The target is a STAS/SEC14 domain-containing protein from Alphaproteobacteria.

Target sequence: MPGLSMSLLASQDGRIAHVRLFGDNGFEASAINAETISDYVASRRFGALIIDWSECSMLQTAPQFDAVAARFAARLSPTTRFIVLHRPDQFGHALFLTRALHRAGFPARAFQSEAECLLWLASQDTSPQQTG

Starting nanobody sequence: QLQLVESGGGLVQPGGSLRLSCEASGFTVSDYSMGWYRQAPGKQRELVAYINILGTLYYADSVKGRFTISRDNAKNTVYLQMNSLRPEDTAIYYCAKRDFDEWSWEKIYWGKGTPVTVSS

The predicted pose of the binder on its target:
Amino acid sequence: MPGLSMSLLASQDGRIAHVRLFGDNGFEASAINAETISDYVASRRFGALIIDWSECSMLQTAPQFDAVAARFAARLSPTTRFIVLHRPDQFGHALFLTRALHRAGFPARAFQSEAECLLWLASQDTSPQQTG
Amino acid sequence: QLQLVESGGGLVQPGGSLRLSCEASGFTVSDYSMGWYRQAPGKQRELVAYINILGTLYYADSVKGRFTISRDNAKNTVYLQMNSLRPEDTAIYYCAKRDFDEWSWEKIYWGKGTPVTVSS
Repeated sequence: MPGLSMSLLASQDGRIAHVRLFGDNGFEASAINAETISDYVASRRFGALIIDWSECSMLQTAPQFDAVAARFAARLSPTTRFIVLHRPDQFGHALFLTRALHRAGFPARAFQSEAECLLWLASQDTSPQQTG
Repeated sequence: QLQLVESGGGLVQPGGSLRLSCEASGFTVSDYSMGWYRQAPGKQRELVAYINILGTLYYADSVKGRFTISRDNAKNTVYLQMNSLRPEDTAIYYCAKRDFDEWSWEKIYWGKGTPVTVSS
């Protein structure tokens, strides 16, 4: 993708960040991207974040995912909820990132289908919206 | 059988210090993210500090620079050193084990709590 490695989107209600990555997602790019994603999430006070790998290639090794997760941990509250949306051929990388995010103190889950992800998220948001 | 037993709470004057301890049994504290939460009367329970599996620390903005979380793996114990205490730190403090769960995000196991009162 010329000049852009990610799209910074949000759910319609503004509560969930949806970041789609493009191109070759190696360690250097993902470390820089983690800072940009963290600033986006924090500035908009998103409680949940979808990292969408549908349009990118994964070049990180397993140990590099812990370093990426640590970059998020330096900037984001541990209450931030991560979703990894990935293609079937990216299952191994999704497992590595999810486990690295758990080790870094974040709730994290992976999906291979955007439709399934959105349905699951809606089921988690059915709790009463009570304000004091 | 999993247990978290907090101790070290009490009454202290503003500017004072307390050290909270959380002794765990039934699991190894270094295998999990461990945290301290607090709940003041009429308020929701809030995360104060935690230490993740990698040893990375987190602090709520309201306690940064005053509180320190640590763990002693040999004693299977997590500590919260609270310095420069203020009246707004008055709360019941809970030790928590955070276990991450692909089905429901996470499962949090709570201790019974130890009360801290900061008052003149």

Nothing here rests on measurement: every structure and every effect on binding is a prediction.

The first variant carries p.Glu106Leu in the nanobody's CDR3 (numbering is sequential along each chain), where the glutamate only grazes target Pro107. It is predicted to bind more weakly than the starting design, which remains the incumbent, or best design so far. No reliable pose is obtained, and the glutamate's marginal contact does not explain the loss.

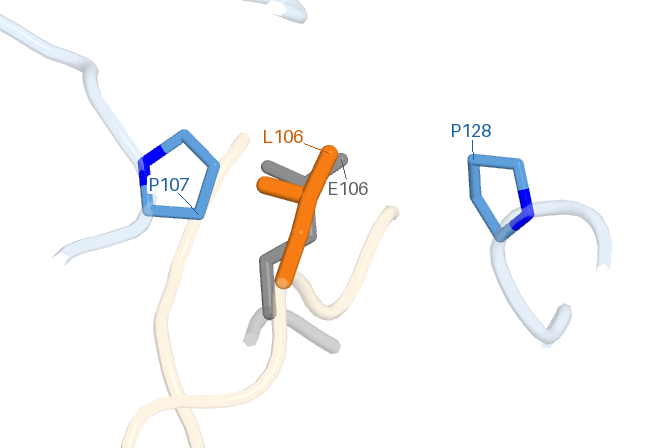
The p.Glu106Leu site beside target Pro107 and Pro128, with the old side chain in gray, the new one in orange and target residues in blue. Here and below, any dashes link polar atoms that lie close in one sampled model; the description keeps to bonds found in a majority of the models.

The replacement p.Trp105Phe alters a CDR3 tryptophan that lies against target Arg81, Phe82, Ile83, Pro107 and Trp120. Predicted binding is reduced, and the tryptophan stays. The complex cannot be modelled with confidence; a phenyl ring is probably too small to cover the patch that the indole spans.

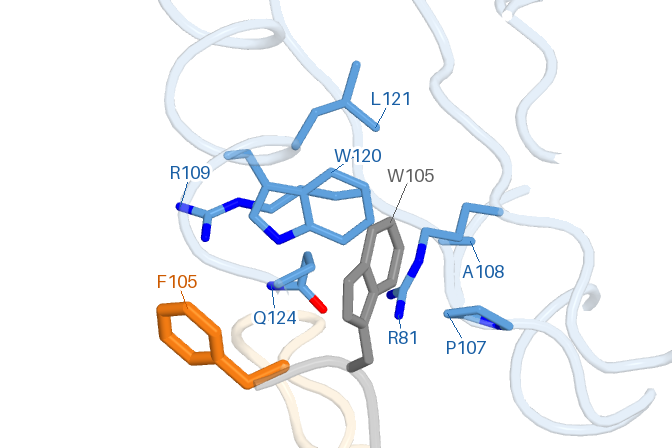
The p.Trp105Phe site among target Arg81, Pro107, Arg109 and Trp120.

Nearby, p.Trp103Asp replaces a tryptophan whose backbone hydrogen-bonds to target Arg109. The variant is predicted to bind more tightly and becomes the incumbent. The aspartate only brushes target Arg109 and Trp120, while binder Leu54 loses its packing against target Arg103. These contacts do not account for the gain, although a negative charge may suit the surroundings of target Arg109 better than a bulky ring.

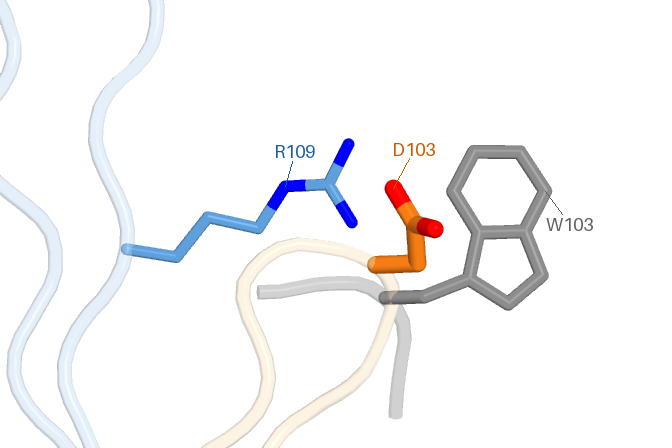
The p.Trp103Asp site with target Arg109.

In CDR2, p.Asn52Ala shortens a residue that rests on target Ala104 and hydrogen-bonds to its backbone. This is expected to enhance affinity and is carried forward. The alanine keeps the packing without the bond, and binder Leu54 now contacts target Asp66 and Arg103, forming a backbone-to-backbone hydrogen bond with the latter. The smaller side chain plausibly lets the loop settle closer to the target helix.

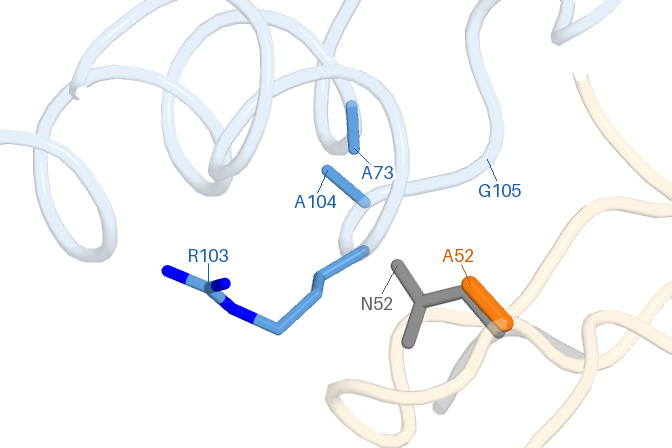
The p.Asn52Ala site near target Ala73, Arg103, Ala104 and Gly105.

With p.Trp105Val, a branched aliphatic residue replaces the indole, which now contacts target Arg81, Ile83, Pro107, Ala108 and Trp120. The variant ranks far worse and is discarded. It has no dependable pose, suggesting that hydrophobicity cannot substitute for a broad, flat ring here.

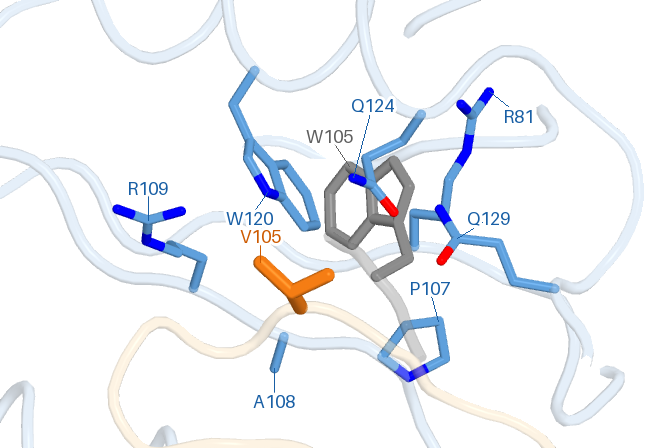
The p.Trp105Val site among target Arg81, Pro107, Ala108 and Trp120.

The replacement p.Phe100Tyr adds a hydroxyl to the CDR3 ring seated against target His102, Gly105, Phe106 and Pro107. It is predicted to impair binding severely, so phenylalanine is retained. No convincing complex emerges. The site may lack either room for the hydroxyl or a partner to compensate for the water it sheds on burial.

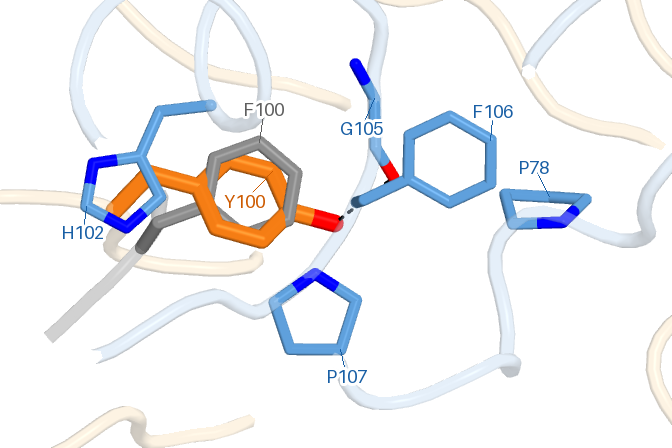
The p.Phe100Tyr site with target His102, Gly105, Phe106 and Pro107.

In p.Glu106Ser, a small polar residue replaces the glutamate, which lightly touches target Pro107 and Gln129. Predicted binding is greatly reduced, and the incumbent stands. The pose is uncertain, and the old contacts again offer little explanation. Since leucine and serine both fare poorly, the glutamate may contribute through its charge or by shaping the loop.

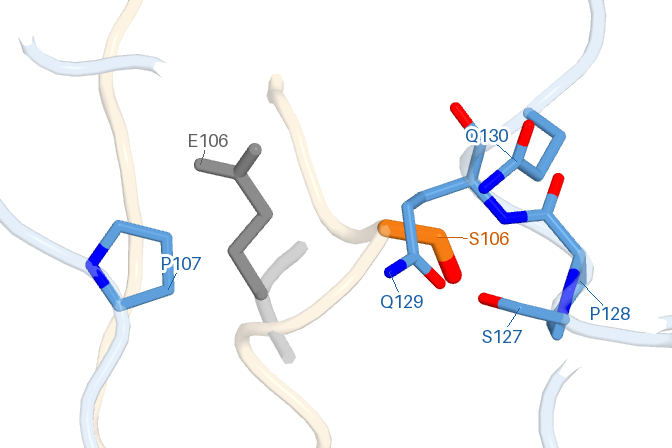
The p.Glu106Ser variant laid onto the earlier design's pose, near target Pro107, Pro128 and Gln129.

Next, p.Glu102Asp shortens an acidic CDR3 residue whose backbone hydrogen-bonds to target Arg109. The variant ranks better and becomes the incumbent. The same bond persists, so the contacts leave the gain unexplained; a shorter side chain might hold the charge with less conformational freedom.

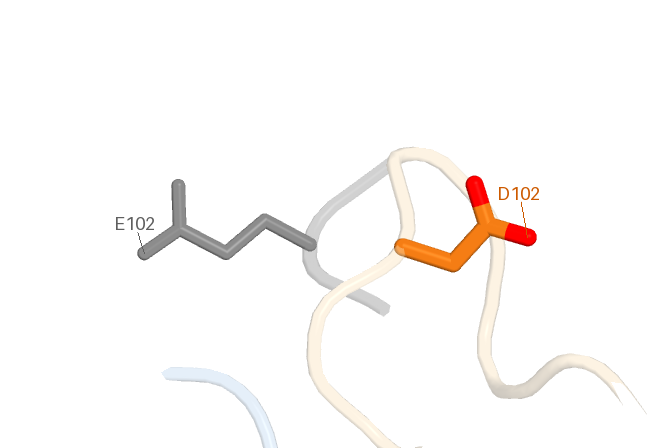
The p.Glu102Asp site, with the old binder laid onto the new pose.

One variant combines p.Tyr58Trp, p.Lys107Arg and p.Ile108Thr. The CDR2 tyrosine lies against target Ser77 and Pro78, whereas neither CDR3 residue has a lasting target contact. Together they are expected to reduce affinity, and none is kept. The tryptophan retains the tyrosine's partners, the arginine remains unengaged, and the threonine skims target Gln130 and Gly132. Binder Asp102 gains a salt bridge to target Arg99, but binder Thr56 loses its packing against target Ala70 and its hydrogen bond to the target Ala104 backbone. Those losses may outweigh the gain, though no single replacement can be blamed.

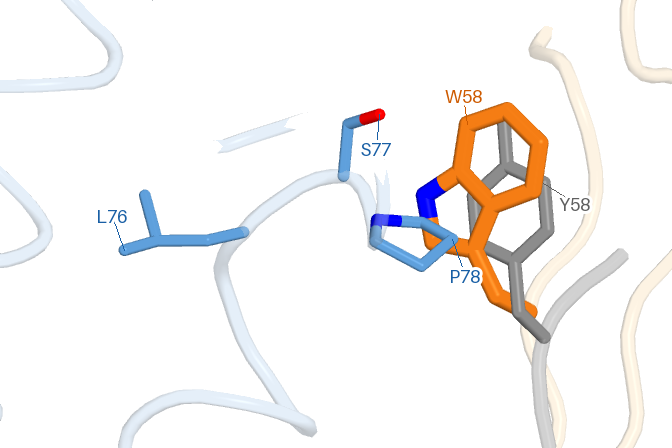
The p.Tyr58Trp site beside target Leu76, Ser77 and Pro78.

The replacement p.Leu54Thr changes a CDR2 leucine that contacts target Asp66, Arg103 and Ala104 and shares a backbone hydrogen bond with that arginine. Predicted binding is essentially unchanged, and the incumbent is retained. Threonine preserves both bond and packing with target Arg103, although binder Thr56 loses its hold on target Ala70, Ala73 and Ala104. The backbone interaction seems to matter more than the leucine's additional reach.

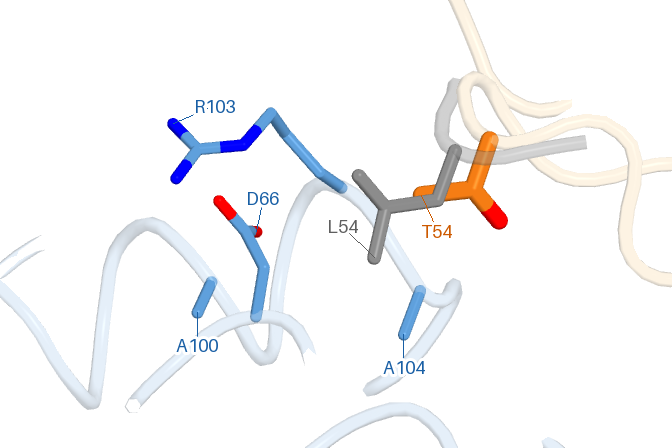
The p.Leu54Thr site near target Asp66, Ala100, Arg103 and Ala104.

Another variant joins p.Thr56Ser, p.Phe100Tyr and p.Ser104Asp. In the incumbent, the CDR2 threonine contacts target Ala70 and Ala73 and bonds to the target Ala104 backbone. The phenylalanine sits against target His102 and Gly105 through Pro107, and the CDR3 serine grazes target Arg109, Trp120 and Gln124. The combination is predicted to bind much more weakly and is dropped. No trustworthy pose results. The tyrosine is a likely contributor, given its effect alone, but the other replacements cannot be cleared.

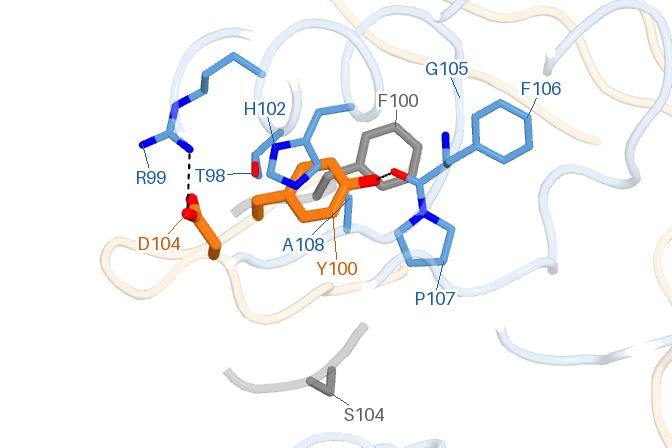
The p.Phe100Tyr and p.Ser104Asp sites with target His102, Gly105, Phe106 and Pro107.

Within CDR2, p.Leu54Thr, p.Thr56Ser and p.Tyr58Trp are made together. The leucine contacts target Asp66, Arg103 and Ala104, the threonine target Ala70, Ala73 and Ala104, and the tyrosine target Ser77 and Pro78. Predicted binding is improved, and all three are carried forward. Binder Thr54 keeps the packing and backbone bond with target Arg103, binder Ser56 just reaches target Ala73, and binder Trp58 covers target Ser77 and Pro78. Smaller neighbours may help the larger ring seat itself, but the contacts give no clear reason. Each replacement has already appeared in a variant that brings no gain, which suggests that context matters.

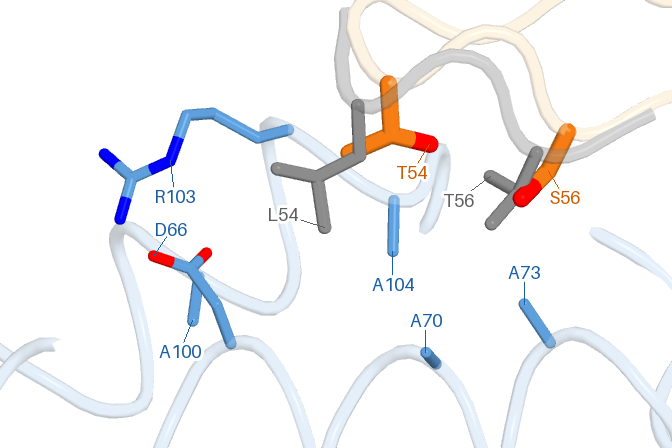
The p.Leu54Thr and p.Thr56Ser sites near target Asp66, Ala70, Ala73, Arg103 and Ala104.

With p.Trp105Asp, a carboxylate replaces the ring spanning target Arg81 through Ile83, Pro107 through Arg109, Trp120 and Thr126. The variant ranks worse and is set aside. The binder shifts, the aspartate makes only glancing contact with target Trp120 and Gln124, and binder Arg98 loses its hydrogen bond to the target Gly105 backbone. Despite the nearby arginines, charge appears to be a poor substitute for packing.

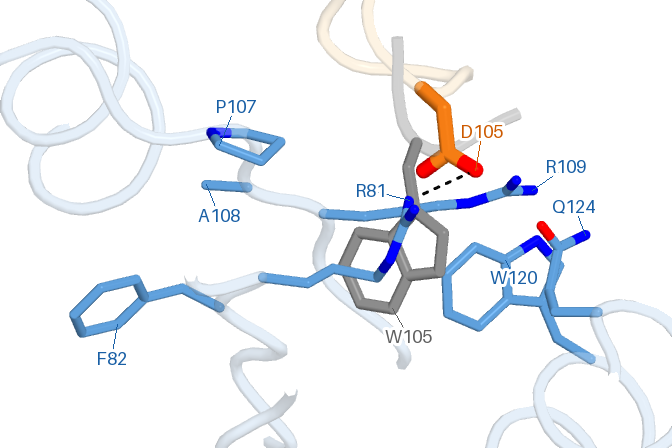
The p.Trp105Asp site among target Arg81, Arg109, Trp120 and Gln124.

The replacement p.Asp101Ser removes a CDR3 charge in faint contact with target His102. It ranks about level with the incumbent and is not adopted. The serine has no persistent target contact, consistent with a peripheral position.

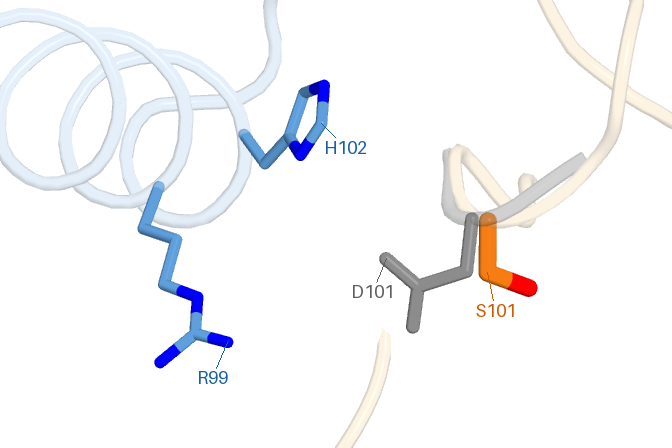
The p.Asp101Ser site near target Arg99 and His102.

In p.Arg98Glu, the charge is reversed on a CDR3 residue that hydrogen-bonds to the backbone of target Pro78 and Gly105. This is expected to reduce affinity sharply, and arginine stays. The binder cannot be placed reliably. Arginine donates hydrogen bonds to backbone carbonyls, whereas glutamate cannot and would probably repel them.

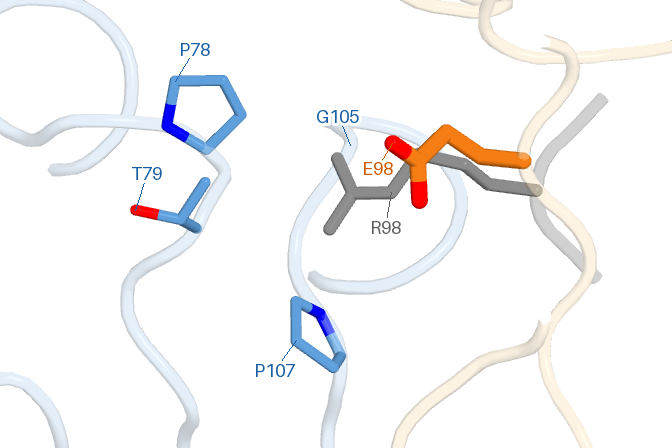
The p.Arg98Glu site with target Pro78, Thr79, Gly105 and Pro107.

At the end of CDR3, p.Tyr109Leu changes a residue with no stable target contact. Predicted binding is about the same, so the incumbent remains. Leucine is likewise unengaged, and although binder Trp105 loses contact with target Arg109, the exchange seems to be tolerated.

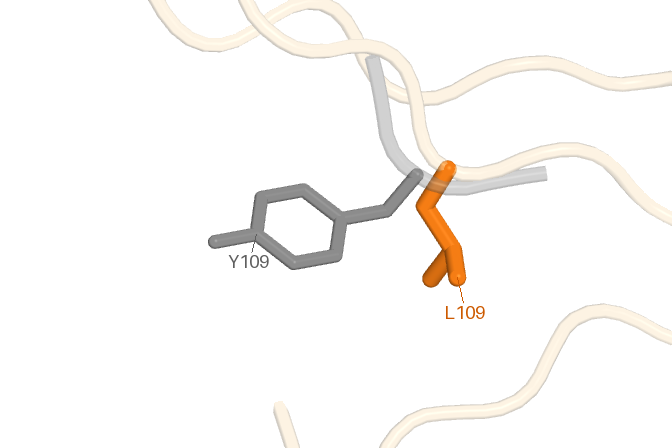
The p.Tyr109Leu site in the binder.

A further variant combines p.Tyr50Thr, p.Asp101Ser and p.Tyr109Leu. Binder Tyr50, in CDR2, lies against target Pro78 and Gly105 and bonds to the glycine's backbone; the aspartate grazes target His102, and binder Tyr109 has no regular partner. The set is predicted to improve binding and becomes the incumbent. Threonine keeps only the contact with target Pro78, the serine and leucine remain unengaged, and binder Arg98 gains packing against that proline. Removing the ring at position 50 may give the arginine room. The other replacements are neutral individually, but p.Tyr50Thr is not tested alone, so the gain belongs to the combination.

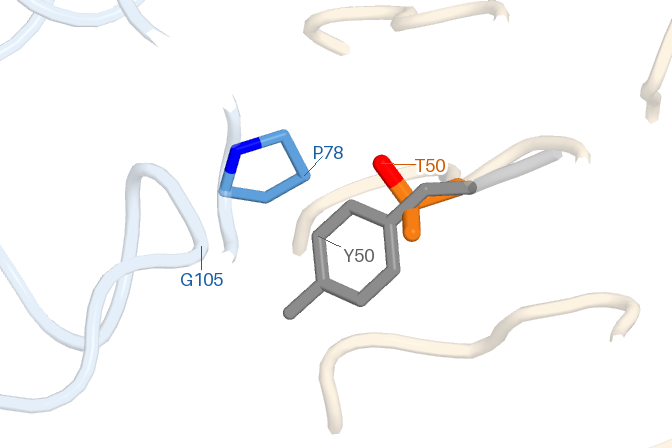
The p.Tyr50Thr site beside target Pro78 and Gly105.

The replacements p.Trp58Thr, p.Phe100Trp and p.Trp105Lys alter three aromatic residues at once. The first contacts target Ser77 and Pro78, the second target His102 and Gly105 through Pro107, and the third target Arg81 through Ile83, Pro107 through Arg109, and Trp120. The variant ranks far worse and is rejected. No credible pose is found. Lost ring packing at binder positions 58 and 105 and crowding at 100 are all plausible causes, but cannot be separated.

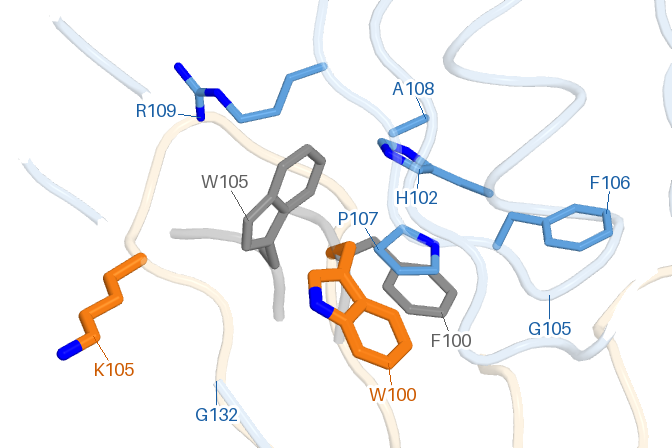
The p.Trp105Lys and p.Phe100Trp sites, with the variant laid onto the earlier design's pose, near target His102, Phe106, Pro107 and Arg109.

The best design overall carries p.Tyr50Thr, p.Asn52Ala, p.Leu54Thr, p.Thr56Ser, p.Tyr58Trp, p.Asp101Ser, p.Glu102Asp, p.Trp103Asp and p.Tyr109Leu. It ranks far better than the starting nanobody, and its interface is predicted with confidence.

Final sequence: QLQLVESGGGLVQPGGSLRLSCEASGFTVSDYSMGWYRQAPGKQRELVATIAITGSLWYADSVKGRFTISRDNAKNTVYLQMNSLRPEDTAIYYCAKRDFSDDSWEKILWGKGTPVTVSS

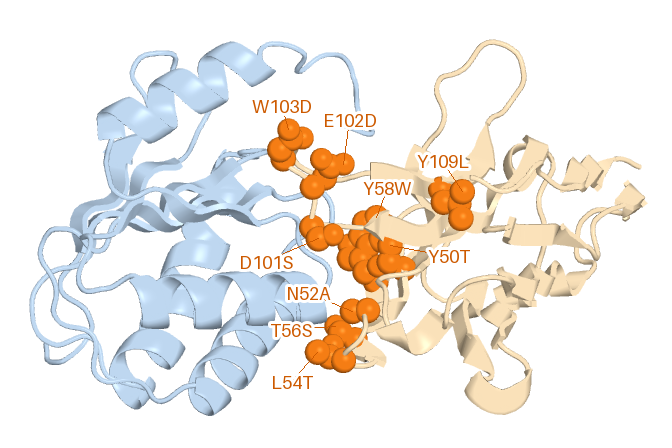
The whole final complex, with the target in pale blue, the binder in pale orange and side chains that differ from the start as orange spheres.

Against this target, the predictions favor a binder anchored by three CDR3 side chains. Binder Arg98 supplies hydrogen bonds to the backbone of target Pro78 and Gly105, binder Phe100 sets an unsubstituted ring against target His102 and Gly105 through Pro107, and binder Trp105 spreads across the target strands around Arg81 and Ala108 to reach target Trp120. Acidic residues are favored around these anchors, namely glutamate at binder position 106 and aspartate at 102 and 103, the latter pair making backbone hydrogen bonds to target Arg109 and Trp120 respectively.

In CDR2, the predictions favor alanine at position 52, with the backbones of binder Ile53 and Thr54 bonding to that of target Arg103. Compact residues at binder positions 50, 54 and 56, and a tryptophan at 58 over target Ser77 and Pro78, are favored only as parts of combinations. The changes to avoid, on the same predicted evidence, are reversing the charge at binder position 98, enlarging the ring at 100, trading the indole at 105 for a smaller or charged side chain, and removing the acid at 106.